# Designing a nanobody against ThiS

The glycine at the very end of ThiS, a bacterial sulfur carrier protein, is where it holds sulfur for thiamine synthesis. Our binder, a nanobody, addresses the tail ending in this glycine, together with neighbouring strands and loops. Every structure and outcome below is computed, and none rests on a binding measurement.

Target sequence: MKITLNGNEKDISDEIVLSALLSEIGIDERGTAVAINGEIVSKKTFHEKKINAGDRIDLLRAIGGG

Starting nanobody: QVQLVESGGGLVQAGGSLRLSCAASGRTSGIFEYGWFRQAPGKERDIVAAINLELRRTYYADSVKGRFTISRDNAKNTVYLQMNSLKPEDTAVYYCNAASYIEGTDGIAHSWGQGTQVTVSS

Modelled complex:
């Protein structure tokens, strides 16, 4: 399915949750805040937050970890 | 290096409003993202809102969406958090954060303010 990651179109696995997506793209979720369609996702819910086709996913860098 | 100074905190009754300011100084040209965070006693520091200058997008935690607005004054290197319909649960120290590119690397530097206390009485 197709999503937008940081403003760029990306083709990803269907039926994926946010934590699995971050792992697939090599992002350490401990140092990253994530917004889906403008709403910041609680880290406690990364394991159950389903990604839908057409979602806009932005990785926020204002949190530490570089 | 970037210095951030928060202001605008205080004591307010539930249902009231406050506007926080975060003034950036120093090497501000590399800043690409600001965030507002808050920390209540005994809790972890949580992100509240962010503004990404490259994507020109704003982001909010679900708990403040529709009540808080992050904005930026381009001319003053100042970011604001307008907080409306305040609740006792919003009581916390609020921190501003800036993410900057590190010149000559792929790295990102983070700068934090010292925080401003917001107390919402019921």
């Amino acid at each position: 399915m197709k999503i937008t990651l940081n403003g760029n179109e990306k083709d990803i696995s269907d039926e994926i949750v946010l934590s699995a997506l971050l792992s697939e793209i090599g992002i350490d979720e401990r140092g990253t805040a994530v917004a889906i369609n403008g709403e910041i996702v609680s880290k406690k819910t990364f394991h159950e937050k389903k990604i839908n086709a057409g979602d806009r996913i932005d990785l926020l860098r204002a949190i530490g970890g570089g | 290096q970037v210095q951030l100074v928060e202001s605008g905190g205080g004591l307010v009754q539930a249902g009231g409003s406050l506007r926080l300011s975060c003034a950036a100084s120093g090497r501000t040209s590399g800043i690409f993202e600001y965030g507002w965070f808050r920390q209540a006693p005994g809790k972890e520091r949580d992100i509240v809102a962010a503004i990404n200058l490259e994507l020109r997008r704003t982001y909010y935690a679900d708990s403040v969406k529709g009540r808080f607005t992050i904005s930026r004054d381009n001319a003053k290197n100042t970011v604001y958090l307008q907080m409306n319909s305040l609740k006792p649960e919003d009581t916390a120290v609020y921190y501003c954060n800036a993410a900057s590119y590190i010149e000559g690397t792929d790295g990102i530097a983070h700068s934090w303010g010292q925080g401003t206390q917001v107390t919402v009485s019921s």

Numbering is sequential along each chain and follows no antibody scheme. Mutations are always in the binder. Each variant is built on and compared with the reference, meaning the best design so far.

## 1. Leu55Val

This variant ranks worse. In CDR2, Leu55 rests against the target's Asn6, whereas valine makes no lasting contact. The shorter side chain probably cannot span the gap, and leucine stays.

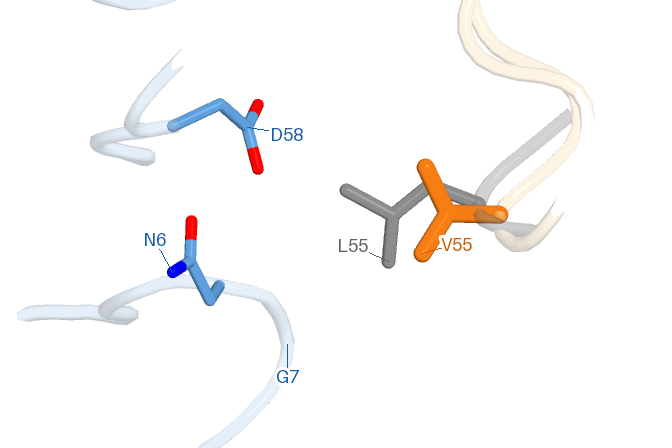
Leu55Val beside target Asn6, Gly7 and Asp58, with the old side chain gray, the new one orange and target residues blue. In every panel, a dashed line is a polar contact in that particular model; the description keeps to bonds found in a majority of the models.

## 2. Tyr34Leu + Tyr59Gly

Predicted affinity falls sharply, and the binder has no reliable placement. Tyr34 in CDR1 only grazes the target's Ala62. Tyr59 in CDR2, however, lies against target Ala35, Gly38, Ile40, Asp58 and Leu60, and hydrogen-bonds to Asp58. Losing that ring is the likelier cause, although the pair cannot prove it.

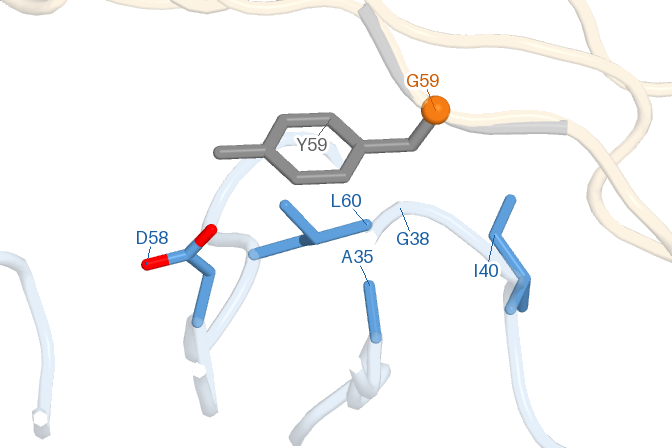
Tyr59Gly laid onto the earlier pose, with target Ala35, Ile40, Asp58 and Leu60.

## 3. Tyr59Leu

The variant ranks far worse, with no dependable model of the complex. Leucine is hydrophobic but lacks tyrosine's flat ring and the hydroxyl that can bond to the target's Asp58. Nonpolar character alone appears insufficient here.

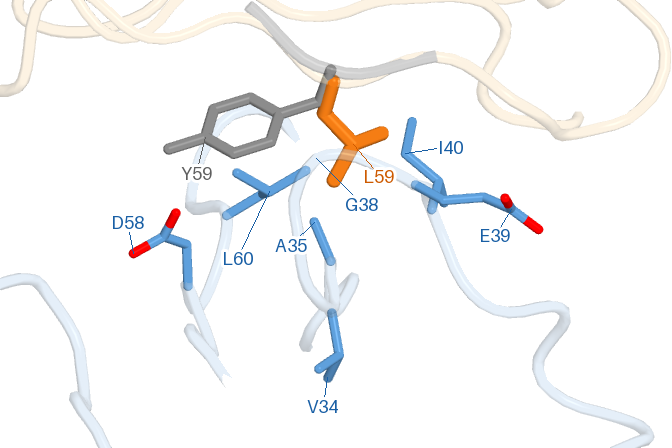
Tyr59Leu laid onto the earlier pose, among target Ala35, Ile40, Asp58 and Leu60.

## 4. Asn97Asp

This CDR3 mutation is predicted to be helpful and enters the reference. Asn97 hydrogen-bonds to the backbone of target Ala62. Aspartate instead bonds to the backbone of Ile63 and Gly64, and packs against Ala62 and Gly64. A carboxylate accepts hydrogen bonds well, which plausibly suits the tail's exposed NH groups.

Nearby binder residues adjust: Phe37 gains contact with Gly64, while Ile47 loses Ile63, and His110 loses Ala62 and Gly64.

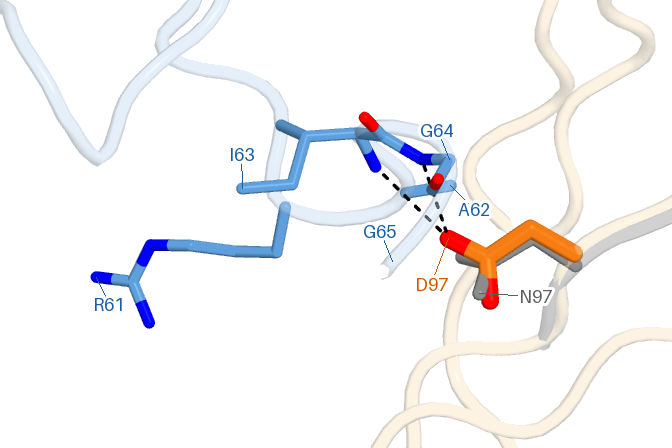
Asn97Asp beside target Ala62, Ile63 and Gly64.

## 5. Tyr59Trp

Predicted affinity drops steeply, and the docking becomes uncertain. Tryptophan is aromatic, but its larger ring system may not fit where tyrosine meets the target's Ala35, Ile40 and Leu60. It also lacks the hydroxyl for Asp58.

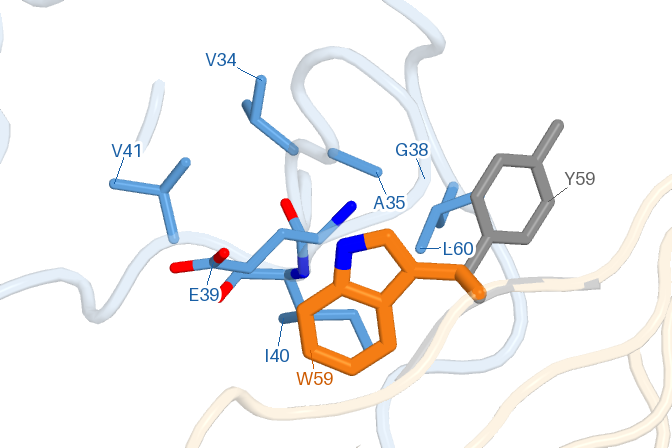
Tyr59Trp laid onto the earlier pose, near target Ala35, Ile40 and Leu60.

## 6. Ala50Gly + Leu55Lys

Together these CDR2 mutations rank far worse, leaving no trustworthy pose. In the current reference, Ala50 only brushes target Leu60, and Leu55 only brushes Asn6, Gly7 and Asp58. Such light contacts do not explain the result. Glycine may loosen the binder's backbone, but neither mutation can be singled out.

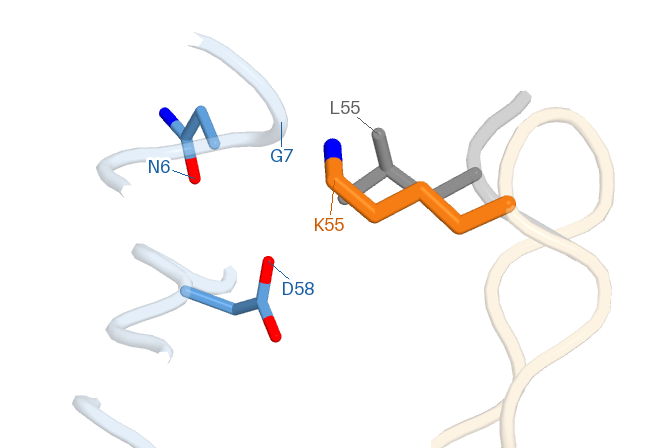
Leu55Lys near target Asn6, Gly7 and Asp58.

## 7. Leu55Arg

Predicted affinity rises, and arginine is carried forward. Where leucine hardly reaches the target, arginine lies against Asn6 and Asp58, forms a salt bridge with Asp58 and hydrogen-bonds to the backbone of Leu59. Its length and branched, charged tip seem well matched to this polar patch.

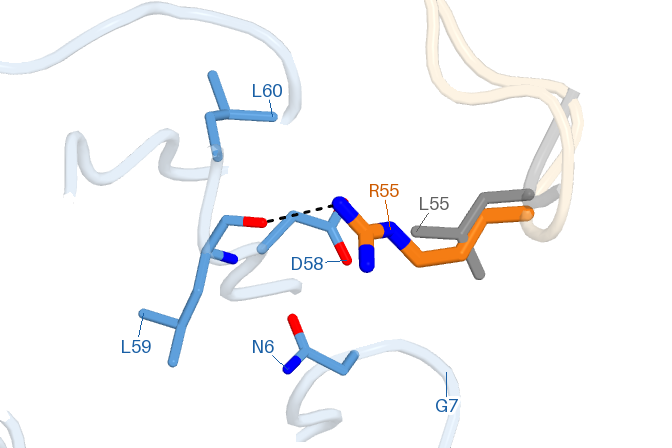
Leu55Arg with target Asn6, Asp58 and Leu59.

## 8. Arg55Pro + Tyr59Phe

The pair is predicted to be very harmful, and no binding mode is clearly defined. Proline removes the charge that pairs with target Asp58 and constrains the CDR2 backbone, while phenylalanine removes the hydroxyl directed at the same aspartate. We cannot tell what losing the hydroxyl alone would cost.

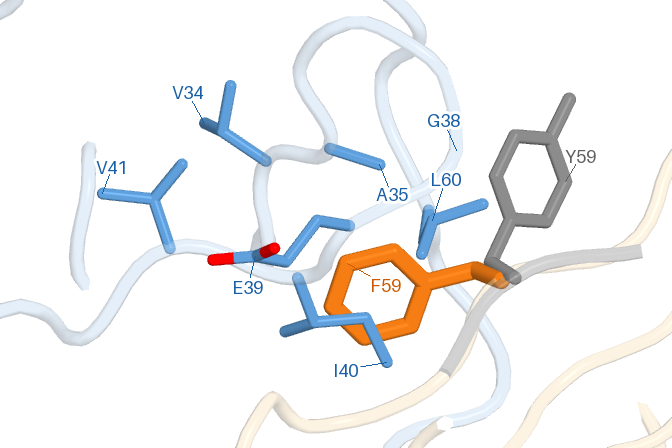
Tyr59Phe laid onto the earlier pose, with target Ala35, Ile40 and Leu60.

## 9. Arg55Met + Thr58Ile

This variant ranks far worse and cannot be placed with confidence. Methionine is long but uncharged, so it cannot keep the salt bridge to target Asp58. The binder's Thr58, also in CDR2, only skims target Gly38. The lost charge is a plausible cause, though isoleucine may contribute.

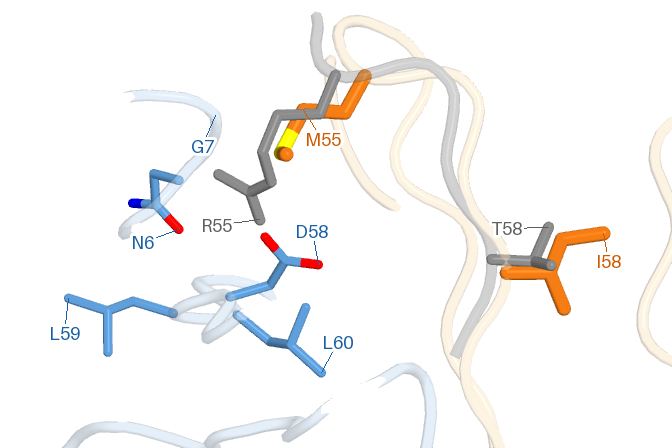
Arg55Met + Thr58Ile, with target Asn6, Asp58 and Leu59.

## 10. Gly35Asp + Asp97Asn

Predicted affinity falls a long way, and the pose is unresolved. Asparagine undoes the mutation that brought bonds to the backbone of target Ile63 and Gly64, but earlier designs docked with it. Suspicion therefore also rests on CDR1, where Gly35 just touches target Ala62 and there may be no room for a charged side chain.

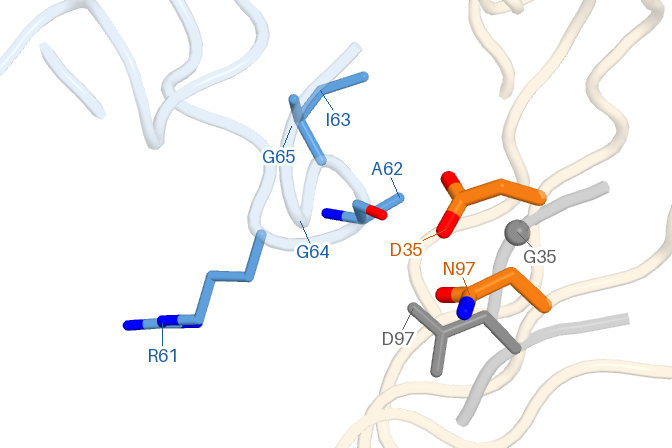
Gly35Asp + Asp97Asn beside target Ala62, Ile63 and Gly64.

## 11. Gly30Ser + His110Asn

The variant ranks better, and both mutations join the reference. Position 30 in CDR1 has no persistent target contact before or after. In CDR3, Asn110 keeps histidine's hydrogen bond to the backbone of target Arg61 but gives up the packing against that residue. These contacts do not account for the gain, and neither mutation can take the credit alone.

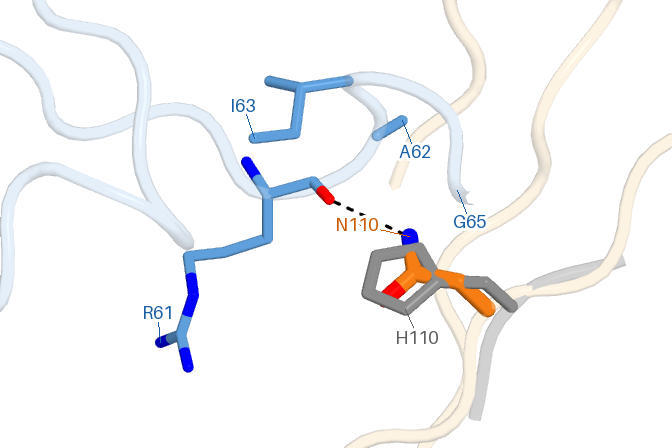
His110Asn near target Arg61, Ala62 and Ile63.

## 12. Phe32Trp + Tyr59Leu

These mutations are predicted to be very harmful, with no convincing arrangement of the chains. Tryptophan enlarges the CDR1 ring that rests on target Arg61, and leucine replaces the tyrosine bonded to Asp58. Tyr59Leu was very damaging alone in variant 3, so this pair says little about position 32.

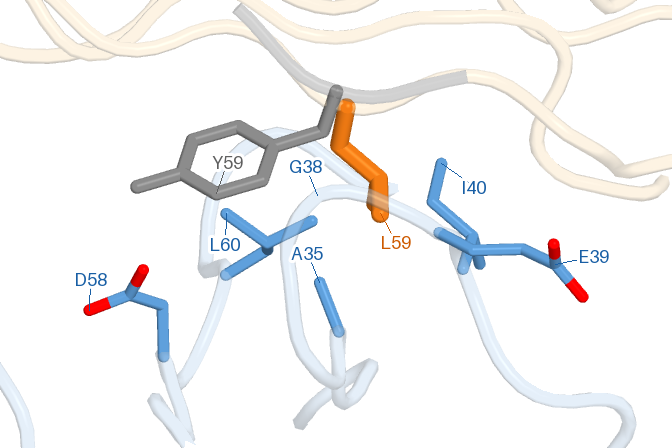
Tyr59Leu laid onto the earlier pose, beside target Ala35, Ile40, Asp58 and Leu60.

## 13. Asn110Phe

The variant ranks far worse, and its position on the target is uncertain. Histidine and asparagine at 110 both hydrogen-bond to the backbone of target Arg61. Phenylalanine's side chain cannot, and its bulk may also crowd the tail.

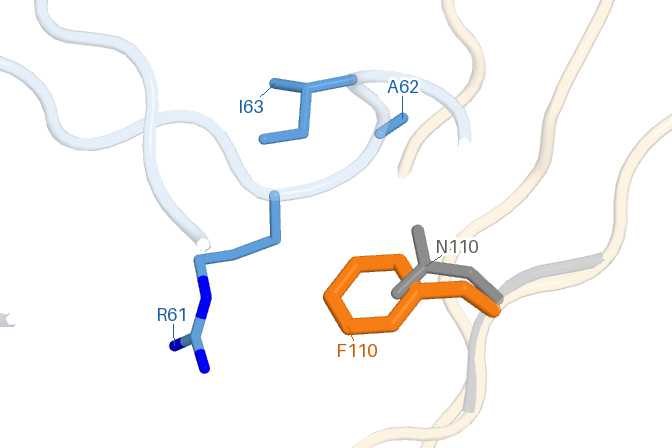
Asn110Phe laid onto the earlier pose, with target Arg61, Ala62 and Ile63.

## 14. Arg55Asn + Asn110Arg

Predicted affinity falls markedly, and the binder shifts on the target. Asn55 makes only glancing contact with target Asp58, losing the salt bridge and the bond to Leu59. Arg110 still bonds to the backbone of Arg61. Elsewhere, the binder's Asp97 loses its bonds to Ile63 and Gly64, and Phe37 leaves Gly64. Both ends of the interface suffer, but we cannot divide the blame between the mutations.

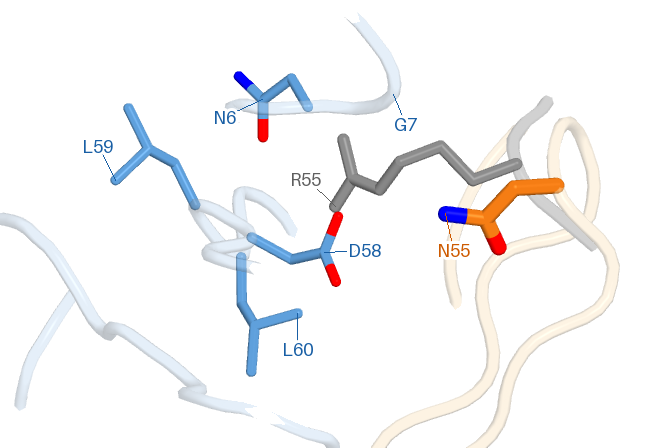
Arg55Asn near target Asn6, Asp58 and Leu59.

## 15. Arg55Ile

On its own, this mutation ranks worse. Isoleucine scarcely meets target Asp58, and the salt bridge, the packing on Asn6 and the bond to Leu59 are gone. This supports the inference that arginine's reach and polar tip make it useful here.

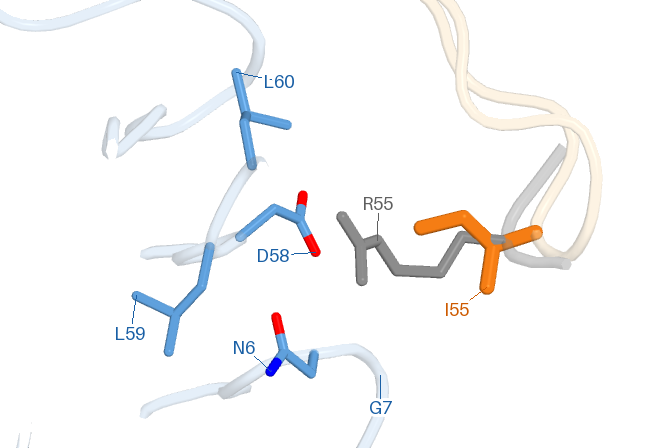
Arg55Ile with target Asn6, Asp58 and Leu59.

## 16. Tyr59Ala

Alanine is predicted to be very harmful, and no reliable complex emerges. A methyl group can neither cover the target surface around Ala35, Ile40 and Leu60 nor bond to Asp58. With leucine and tryptophan also faring badly, the position appears to need tyrosine's particular shape and chemistry.

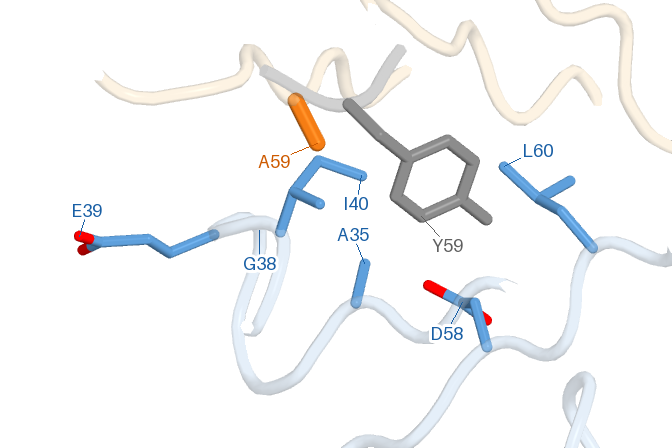
Tyr59Ala among target Ala35, Ile40, Asp58 and Leu60.

## 17. Phe32Trp

Predicted affinity plunges with this mutation alone, and the placement is doubtful. Phe32 lies against target Arg61. Tryptophan often pairs well with arginine, so the likely problem is fitting a larger ring into this part of CDR1.

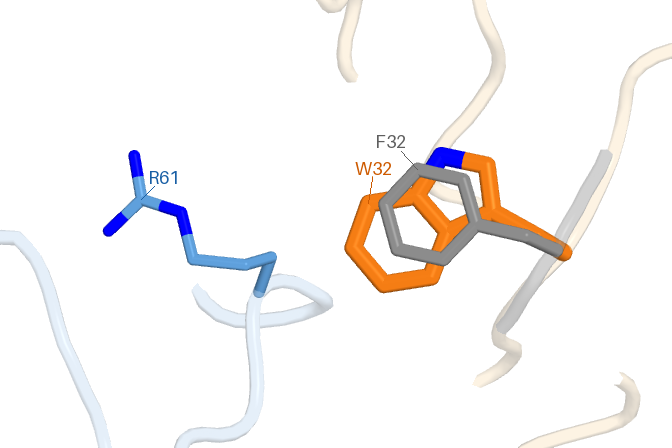
Phe32Trp beside target Arg61.

## 18. Glu33Phe

This CDR1 mutation ranks far worse and yields no credible pose. Glu33 packs against target Leu60 and Ala62 and hydrogen-bonds to the backbone of Arg61 and Ala62. A phenyl ring cannot accept those bonds, and may leave the backbone without polar partners.

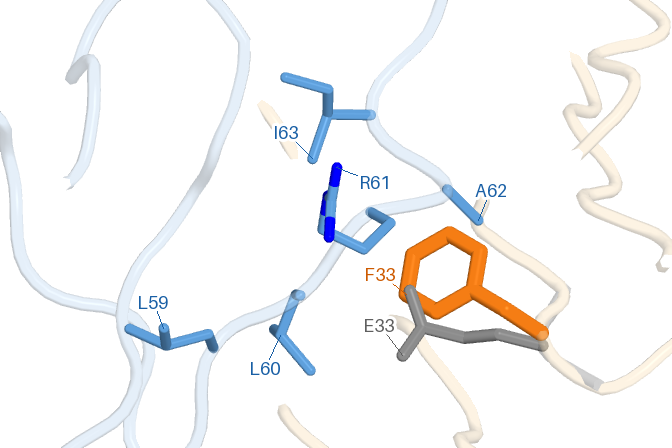
Glu33Phe laid onto the earlier pose, with target Leu60, Arg61 and Ala62.

## 19. Glu33Tyr

Tyrosine is predicted to be very harmful, again without a well-defined complex. A hydroxyl on a bulky ring is apparently no substitute for glutamate's carboxylate against the backbone of target Arg61 and Ala62. Glutamate stays.

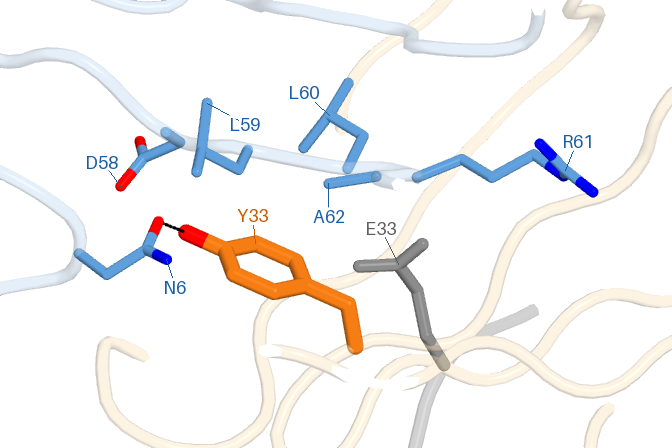
Glu33Tyr near target Leu60, Arg61 and Ala62.

## What this target wants from a binder

The best design is variant 11, carrying Gly30Ser + Leu55Arg + Asn97Asp + His110Asn. It ranks far better than the start, and its interface is predicted with confidence.

Final nanobody: QVQLVESGGGLVQAGGSLRLSCAASGRTSSIFEYGWFRQAPGKERDIVAAINLERRRTYYADSVKGRFTISRDNAKNTVYLQMNSLKPEDTAVYYCDAASYIEGTDGIANSWGQGTQVTVSS

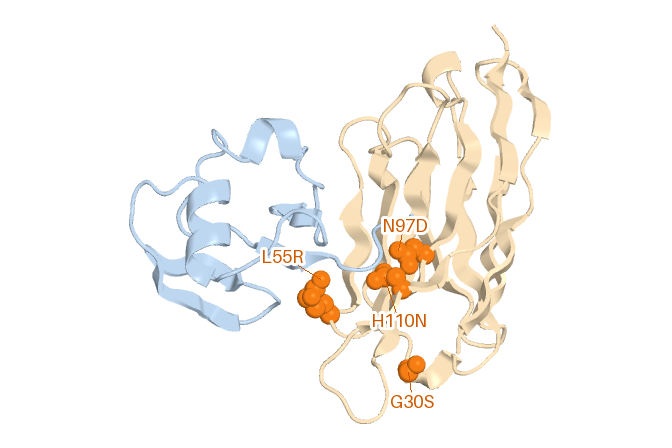
The final complex, with the target pale blue, the binder pale orange and side chains that differ from the start as orange spheres.

On the target's strands, the predictions favor tyrosine at binder position 59, covering the patch around Ala35, Ile40 and Leu60 while bonding to Asp58. They favor arginine at 55, which reaches the same aspartate and the backbone of Leu59. Alongside, the binder's Tyr60 pairs backbone to backbone with target Gly38 and Ile40, and its Lys65 forms a salt bridge with Glu39, though neither is tested here.

Along the target's tail, the predictions favor polar side chains that bond to backbone: Glu33 for Arg61 and Ala62, and Asp97 for Ile63 and Gly64. Asn110 also bonds to Arg61, although its benefit is never separated from that of Ser30. The binder's Phe32 supplies a suitably sized ring against Arg61.

The changes to avoid, by these predictions, are replacing Tyr59, putting short nonpolar residues at 55, enlarging Phe32 to tryptophan, and placing aromatic rings at 33 or phenylalanine at 110, where the target's backbone appears to need hydrogen-bonding partners.